Student: The target is a fimbrial assembly protein from Proteus, possibly just one domain of it, and the binder is an antibody Fv.

Target sequence: MYQVNYLPWRSSFISKKAQNWLYQTLSLIVISIITCGYYTYHLAKKSHLLTTLQRQYQYQEALLTQHIAERHQEKERTELDYQHYWLHYQNWYRYLRYITFFQSIETCLPTTGWISQFSEMDNKLSLHLILPYEQSLLLMSYFYHHPMLSVLKLNTLQKSVTQPAHTELFFNGDWDTDNDKKTDNKRRERQEEGNSDE

Starting design: VH: QVQLVQSGAEVKKPGSSVKVSCKASGGSFSDPGNFISWVRQAPGQGLEWMGGILPFFDWTNYAQKFQGRVTITADESTSTAYMELSSLRSEDTAVYYCARQLALYPADVWGQGTTVTVSS VL: DIQMTQSPSSVSTSVGDRVTITCRASQDIDYYLAWYQQKPGKAPKLLIYDATNLKSGVPSRFSGSGSGTDFTLTISTLQPEDFATYYCQQNVTLPFTFGGGTKVDIK

The two are predicted to dock like this:
């Protein structure tokens, strides 16, 4: 009654079902590992690309910032150099003007005449001359018609009590108001407008 | 021979102005040494120097007493000098003379005088 | 300004008398002094320049002296035509100030 052959078939069936179930679970685990691996690799690649782009952007920003700083420094240096040249030119022009001024006075001053006083403050001049009376009129006429010396205006005159037959002339002038001279200064006002003075 | 001819007598009210002319005949203001002085004399009083002009240079000098009230001008083309006294008062009643001082020496040529009377 | 002080202010005298008029400057004017004669209703007339020099046409009875601050006009023998007012003037510096005048009248 009881000889059931249960060894080979039952053991074989269970083994095949367990193998298939184990195979399916391993397949799902392998697929899951592969998909996670692919996903993590893709995220790492994107992160690396973004980091590289950010470094390139920072490099470009640093270069631009450096160029802006260099241009600003060059502009300031150029402005400072221009100010130095302008100050030097102004000082040289003032010096040359006084050389020409005194040379012009010497050409009209007779051997019997001299400068008793000269002073200058803030472009305001004071010039005192002593010379014979007849020659004083010639000197006044020379000053009146001279392009530079006409800045000197006669304040007063008197006869010298210490030098016989001599006259004392007291001139004042102002370099800053030479543009406000009477129309006797001919064409000088037009030079600042680019016109020739003649 | 130089002569100085002045304008005629004037009667003025206080606070007004007067302009006296002085014309040089027989001479020219183009000489740099021509200095035209203005001198006044109140009735019974002495001579008082008011101011003067070198017409060639258009240069004027005024006595401090008259500074701000007197204006001396010259017209070289007509050889005429002018003296204008403003803000007239009764004490400005006087004879006004012009005189020429060639080369700033003493005045050797005088005008005939111009009587200015200031009365209300 | 240089003040010029004349004295006397008037003189009453006779024809033929010597008349002396003085003028004093407030500061040294060397010899740059002029004397004028003025008759009533007339402009002044220059008599003497540079303290001592007679203008041409002025009679030799007029003479000037002095220097510095003290000056004198002298009429040696007074004539009828010399009755007038006399003024000094300094010609050193502007303003060219006058003395107060000296009236010479007949006695």
């Amino acid at each position: 009654m009881y000889q059931v052959n249960y060894l080979p078939w039952r053991s074989s069936f269970i083994s095949k079902k367990a193998q298939n179930w184990l195979y399916q679970t391993l397949s799902l685990i392998v697929i899951s590992i592969i998909t996670c691996g692919y996903y993590t690799y893709h995220l790492a690649k994107k992160s690396h690309l973004l980091t590289t782009l950010q470094r390139q952007y920072q490099y470009q920003e640093a270069l631009l910032t450096q160029h802006i700083a260099e241009r600003h420094q060059e502009k300031e240096r150029t402005e400072l150099d221009y100010q130095h040249y302008w100050l030097h030119y102004q000082n040289w022009y003032r010096y040359l003007r006084y050389i020409t001024f005194f040379q012009s006075i010497e050409t009209c001053l007779p051997t019997t005449g001299w400068i008793s006083q000269f002073s200058e403050m803030d472009n305001k001049l004071s010039l005192h001359l002593i010379l014979p009376y007849e020659q004083s009129l010639l000197l006044m006429s020379y000053f009146y018609h001279h392009p530079m010396l006409s800045v000197l205006k006669l304040n007063t005159l008197q006869k010298s009590v210490t030098q016989p037959a001599h006259t004392e002339l007291f001139f004042n002038g102002d370099w800053d108001t030479d543009n406000d001279k009477k129309t006797d200064n001919k064409r000088r006002e037009r030079q600042e407008e680019g016109n020739s003075d003649e | 021979q130089v002569q100085l001819v002045q304008s005629g007598a004037e009667v003025k009210k206080p606070g007004s102005s007067v302009k006296v002319s002085c014309k040089a005949s027989g001479g020219s203001f183009s000489d740099p040494g021509n200095f035209i002085s203005w001198v006044r004399q109140a009735p019974g009083q002495g001579l008082e120097w008011m101011g003067g002009i070198l017409p060639f240079f258009d240069w004027t000098n005024y006595a401090q007493k008259f500074q701000g009230r007197v204006t001396i001008t010259a017209d070289e083309s007509t050889s005429t000098a002018y003296m204008e006294l403003s803000s007239l008062r009764s004490e400005d009643t006087a004879v006004y003379y012009c005189a020429r001082q060639l080369a700033l020496y003493p005045a050797d040529v005088w005008g005939q005088g111009t009587t200015v009377t200031v009365s209300s | 300004d240089i003040q010029m002080t004349q004295s006397p202010s008037s003189v009453s005298t006779s024809v033929g008398d010597r008349v002396t008029i003085t003028c004093r400057a407030s500061q040294d004017i060397d010899y740059y002094l002029a004397w004028y004669q003025q008759k009533p209703g007339k402009a002044p007339k220059l008599l003497i320049y540079d303290a001592t020099n007679l203008k041409s046409g002025v009679p030799s009875r007029f003479s000037g002296s002095g220097s510095g601050t003290d000056f004198t006009l002298t009429i040696s023998t007074l004539q009828p035509e010399d009755f007038a007012t006399y003024y000094c003037q300094q010609n050193v510096t502007l303003p060219f100030t006058f003395g107060g005048g000296t009236k010479v009248d007949i006695k």

Where is the binding site?

Tutor: It spans a helical stretch of the target from Tyr133 to His145, a strand from Leu154 to Lys159, and the following loop, which includes Val161 and Ala165. Numbering runs sequentially along each chain, and residues marked VH or VL belong to the antibody. All structures and binding effects here are computed, not measured.

Student: The first mutant is VH Phe56→Tyr, in CDR-H2, where the phenylalanine rests against the target's His145. What happens?

Tutor: The modelled interface improves, and this becomes the best design so far. Tyrosine hydrogen-bonds to the target's Ser141 in place of the His145 contact. Its hydroxyl probably adds a polar anchor on the helix while preserving the ring.

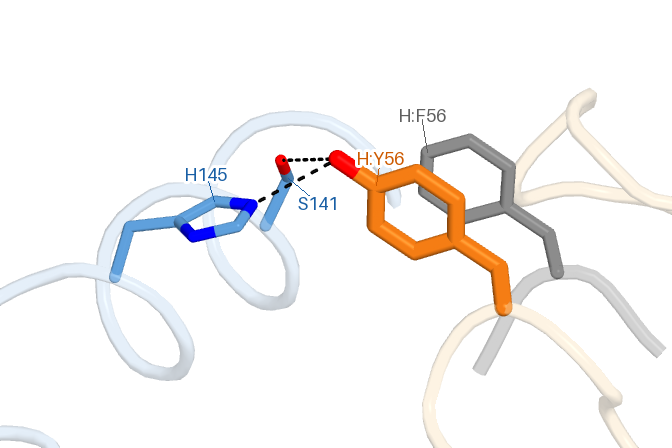
VH Phe56→Tyr beside Ser141 and His145, with the old side chain gray, the new one orange and target residues blue. These views use one predicted model apiece and draw its polar contacts as dashes; some don't hold up in repeat predictions, and the text doesn't count them.

Student: Building on that, what about VH Leu104→Ile in CDR-H3? The leucine touches the target's Tyr133, Leu157, Gln158 and Lys159, and its backbone hydrogen-bonds to Lys159.

Tutor: Predicted affinity decreases, so leucine stays. Isoleucine keeps no consistent contact with the target. The two are equally hydrophobic, but isoleucine branches nearer the backbone, which may spoil the fit against the strand.

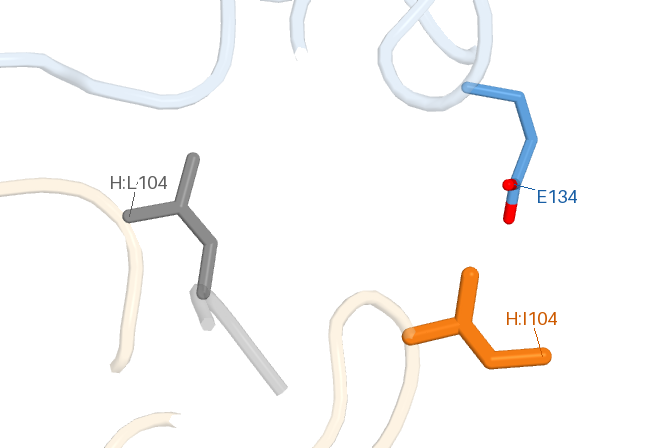
VH Leu104→Ile near the target's Glu134, with the old binder superimposed on the new pose.

Student: In CDR-L1, VL Tyr32 lies against the target's Lys159. How does VL Tyr32→Ile fare?

Tutor: The modelled interface deteriorates sharply, and the antibody cannot be placed reliably. That leaves no contacts to interpret, though a flat aromatic ring plausibly suits lysine's long side chain better than a branched aliphatic group does.

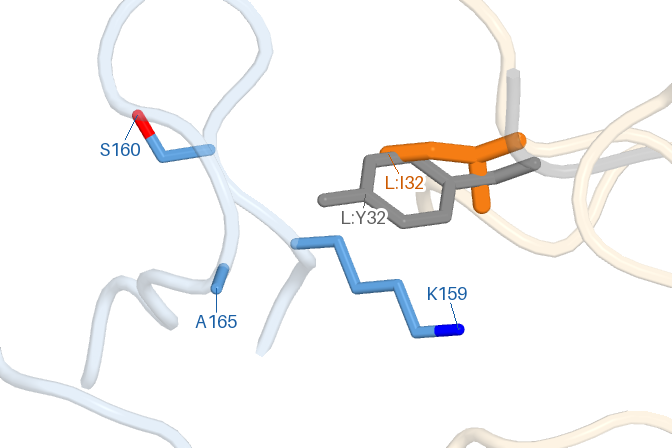
VL Tyr32→Ile with the target's Lys159, Ser160 and Ala165.

Student: Next is VL Val92→Met in CDR-L3. The valine makes a backbone-to-backbone hydrogen bond with the target's Lys159.

Tutor: Here predicted affinity decreases. Methionine keeps that bond and reaches the target's Val161, but VL Asp30 loses its own contact with Val161. The longer side chain may simply displace a neighbour.

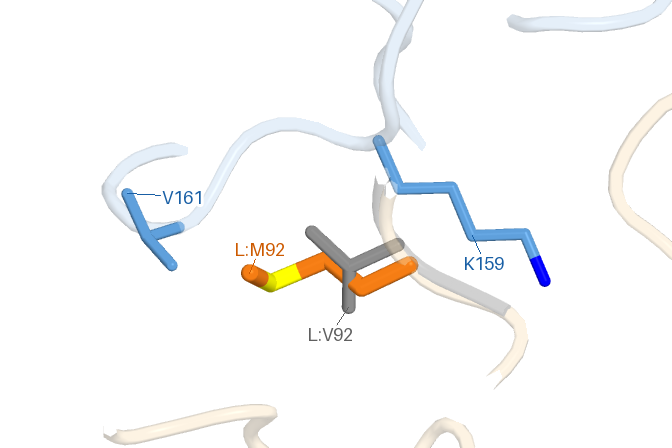
VL Val92→Met with the target's Lys159 and Val161.

Student: And VL Asn91→Arg, next door? The backbone of this asparagine also hydrogen-bonds to Lys159.

Tutor: There is a large decrease in predicted affinity, with no trustworthy binding pose. Arginine could make the same backbone bond in principle, so I suspect its bulk, or its positive charge close to the target's lysine.

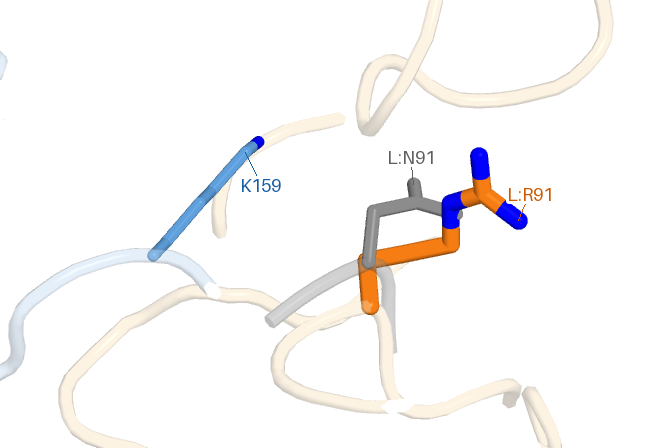
VL Asn91→Arg beside the target's Lys159.

Student: What if the ring against Lys159 becomes small and polar, with VL Tyr32→Thr?

Tutor: The modelled interface deteriorates. Threonine still touches Lys159, and VL Asp50 gains a salt bridge to that lysine. However, VH Leu104 loses its backbone bond to Lys159, and VL Asp30 loses contact with Val161. The ring may help hold the lysine where several antibody residues can engage it.

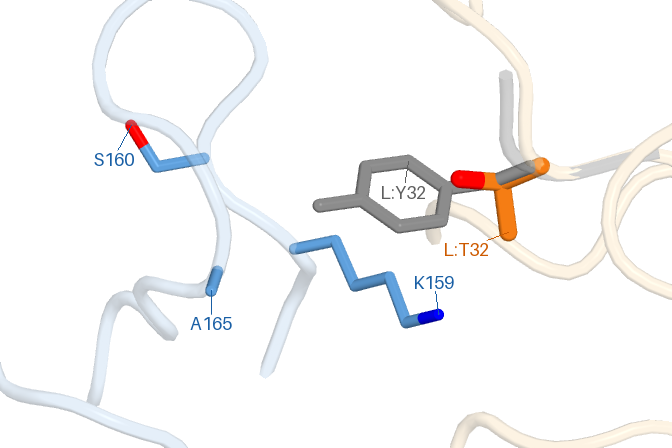
VL Tyr32→Thr with the target's Lys159, Ser160 and Ala165.

Student: VH Asn61, in CDR-H2, only grazes the target's Asn155 and Thr156. What does VH Asn61→Val do?

Tutor: It decreases predicted affinity. Valine makes no lasting target contact. VL Val92 gains a contact with Lys159, but VH Leu102 loses a backbone bond to Tyr133 and VH Leu104 loses Gln158. A polar side chain may suit this polar edge better, with effects that spread to CDR-H3.

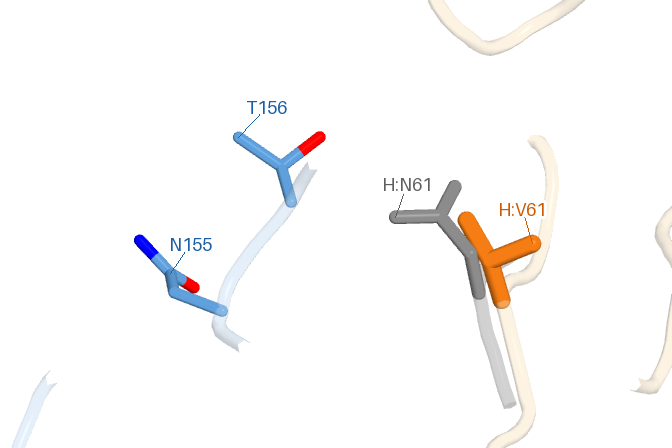
VH Asn61→Val with the target's Asn155 and Thr156.

Student: How about VL Tyr31→Asp in CDR-L1, where the tyrosine has no persistent contact with the target?

Tutor: Predicted affinity is essentially unchanged, and the edit is not kept. Aspartate does not engage the target either, which probably explains why so different a side chain is tolerated.

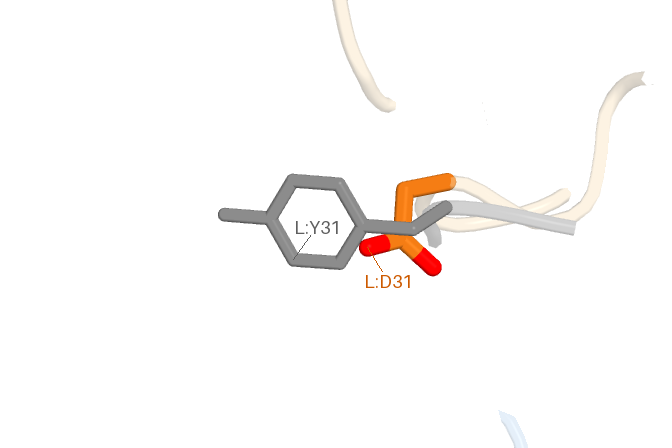
VL Tyr31→Asp, with no target residue close enough to draw.

Student: Another mutant replaces the tyrosine touching Lys159, this time with VL Tyr32→Leu. What is the result?

Tutor: The modelled interface deteriorates greatly, and no dependable pose emerges. As with isoleucine, hydrophobic character alone seems a poor substitute for tyrosine's ring.

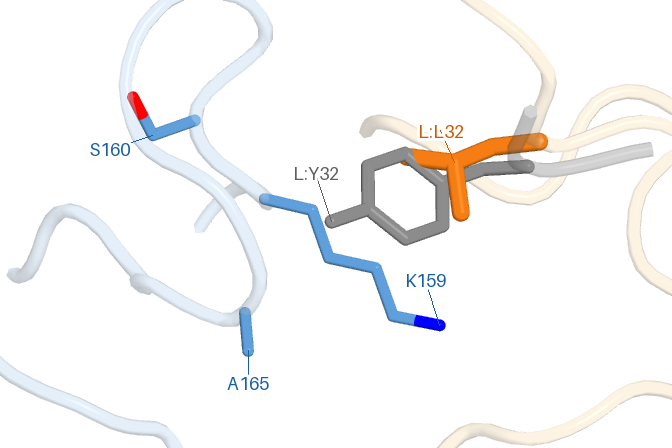
VL Tyr32→Leu with the target's Lys159, Ser160 and Ala165.

Student: VH Tyr56 hydrogen-bonds to the target's Ser141. What follows from VH Tyr56→Leu?

Tutor: Predicted affinity decreases steeply, and the antibody's placement becomes uncertain. Leucine has neither hydroxyl nor ring. Since phenylalanine supports a pose without the hydroxyl, the ring itself probably matters on this helix.

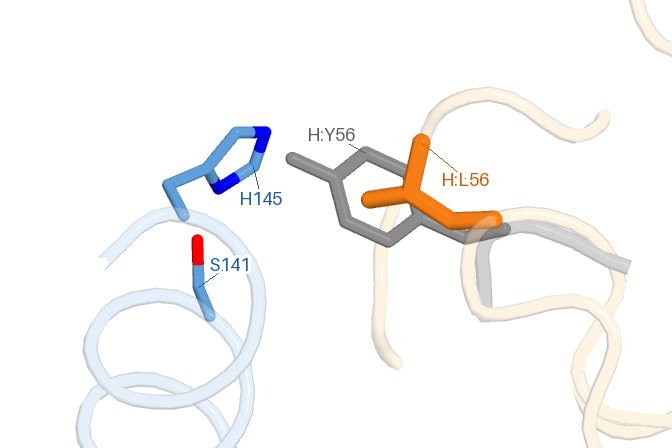
VH Tyr56→Leu with the target's Ser141 and His145.

Student: Now consider VL Asp30→Ser in CDR-L1. The aspartate sits against the target's Val161.

Tutor: Predicted affinity increases, so Ser30 joins VH Tyr56 in the best design so far. Serine touches the same valine, and the contacts alone don't explain the gain. A small neutral group may be easier to place beside a hydrophobic residue than a carboxylate, which prefers water.

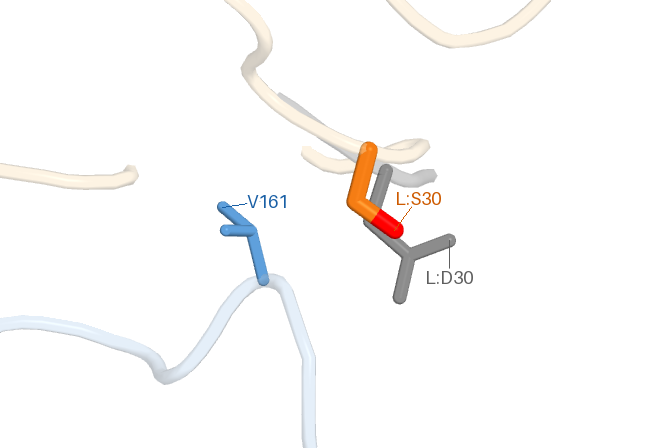
VL Asp30→Ser beside the target's Val161.

Student: On that background, what about VH Asn61→Met, replacing the asparagine that brushes Asn155 and Thr156?

Tutor: The modelled interface deteriorates. Methionine finds no stable partner. VH Leu104 gains contact and a backbone bond with Tyr133 but loses contacts with Gln158 and Lys159, while VH Trp59 loses Asn155. Both hydrophobic replacements at this position seem to loosen the hold on the strand.

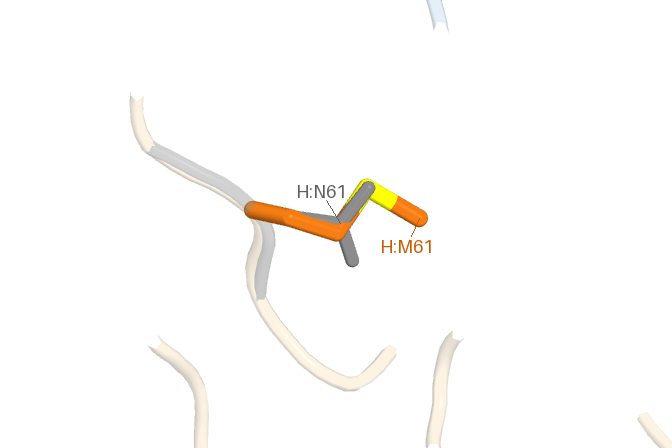
VH Asn61→Met, with the old binder superimposed on the new pose and no target residue close enough to draw.

Student: VL Tyr32→Leu comes up again, now alongside Ser30, with the tyrosine still against Lys159. How does it compare?

Tutor: Against the best design so far, predicted affinity decreases, though less severely than before. This time there is a pose, and leucine touches Lys159. VH Leu104 gains Tyr133 but loses contacts with Gln158 and Lys159, and VH Trp59 loses Asn155. The size of an edit's effect apparently depends on its neighbours.

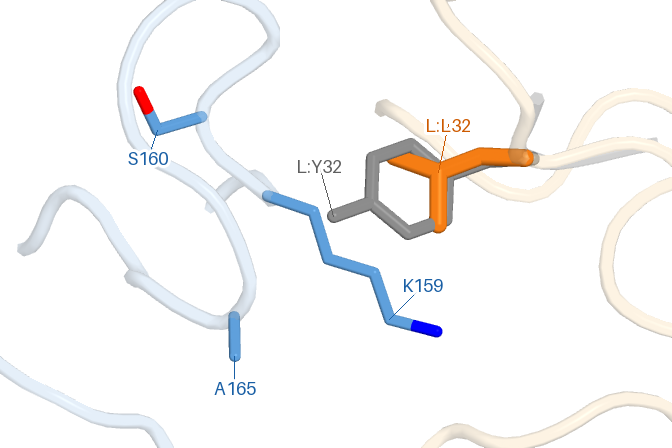
VL Tyr32→Leu in the Ser30 background, with the target's Lys159, Ser160 and Ala165.

Student: And VL Tyr32→His, which offers Lys159 a different ring?

Tutor: With histidine, the modelled interface deteriorates. It maintains the Lys159 contact, but VH Leu104 loses Gln158. Taken together, the substitutions here suggest that merely touching the lysine is insufficient, and that tyrosine's larger, electron-rich ring supports it better.

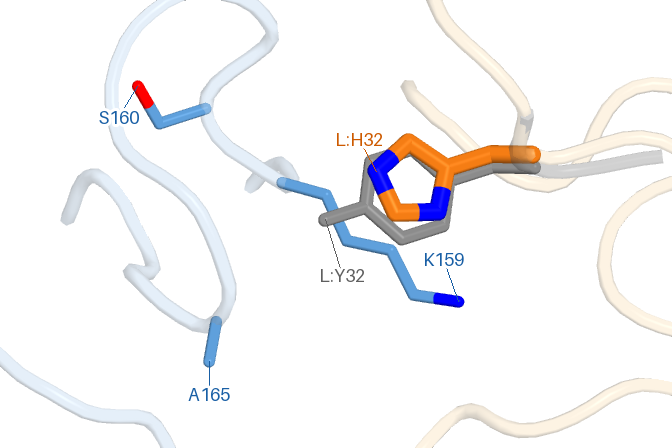
VL Tyr32→His with the target's Lys159, Ser160 and Ala165.

Student: VH Gln101, in CDR-H3, makes no regular contact with the target. What does VH Gln101→Gly bring?

Tutor: The modelled interface improves, and Gly101 is carried forward. Glycine makes no target contact itself, but VH Tyr105 now rests against Lys159. Removing the side chain may give the loop the room or flexibility to bring that ring into position.

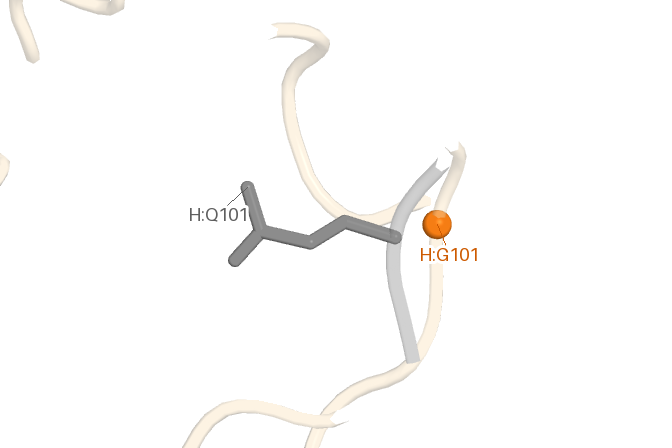
VH Gln101→Gly, with no target residue close enough to draw.

Student: In this design VL Tyr31 lightly brushes the target's Ala165. What does VL Tyr31→Asp do now?

Tutor: Predicted affinity stays about level, and the tyrosine remains. Aspartate makes no sustained contact, so the light touch on Ala165 probably contributes little.

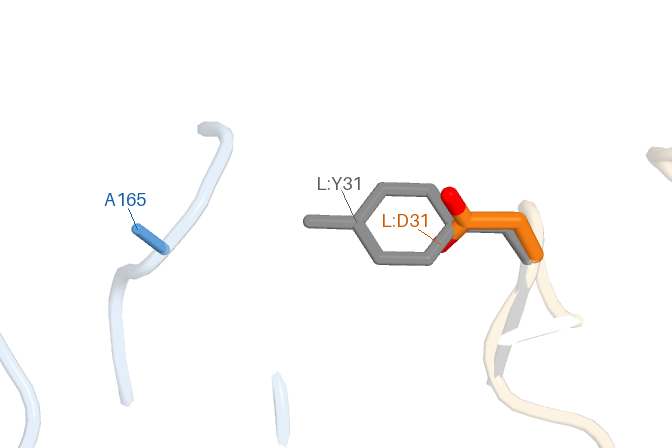
VL Tyr31→Asp near the target's Ala165.

Student: Which design is best overall?

Tutor: The one combining VH Phe56→Tyr, VH Gln101→Gly and VL Asp30→Ser. Its predicted affinity increases greatly over the start, although the modelled interface carries only moderate confidence.

Final design: VH: QVQLVQSGAEVKKPGSSVKVSCKASGGSFSDPGNFISWVRQAPGQGLEWMGGILPYFDWTNYAQKFQGRVTITADESTSTAYMELSSLRSEDTAVYYCARGLALYPADVWGQGTTVTVSS VL: DIQMTQSPSSVSTSVGDRVTITCRASQDISYYLAWYQQKPGKAPKLLIYDATNLKSGVPSRFSGSGSGTDFTLTISTLQPEDFATYYCQQNVTLPFTFGGGTKVDIK

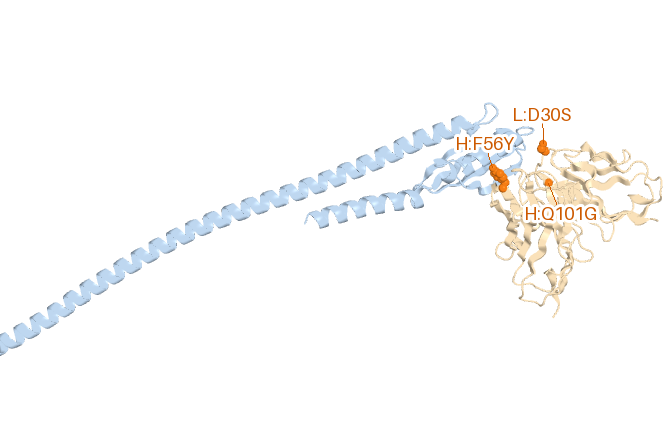
The whole final complex, with the target pale blue, the binder pale orange and the side chains that differ from the start as orange spheres.

Student: So what does this target want from a binder?

Tutor: The predictions favor a close fit around the target's Lys159. VL Tyr32 and VH Tyr105 lie against it, while the backbones of VH Leu104 and VL Val92 hydrogen-bond to it. Leu104 also covers Leu157 and Gln158, and VL Thr93 touches Gln158. A small neutral residue at VL position 30 is favored beside Val161, as is glycine at VH position 101, probably for loop shape.

On the helix, they favor tyrosine at VH position 56, pairing a ring with a hydrogen bond to Ser141. VH Phe57 covers Met140, Ser141 and Tyr144, and the backbone of VH Ala103 bonds to Tyr133. Along the strand, VH Trp59 bonds to the Leu154 backbone and touches Thr156 and Leu157. Those three antibody positions go unedited, so their preferences remain open.

The predictions argue against replacing VL Tyr32, putting leucine at VH position 56 or isoleucine at 104, and making VH Asn61 hydrophobic. They also disfavor arginine at VL position 91 and methionine at 92. VL position 31 accepts tyrosine or aspartate about equally. Above all, they favor edits that preserve the surrounding contacts with the strand, since a new contact, even a salt bridge, can cost more than it brings.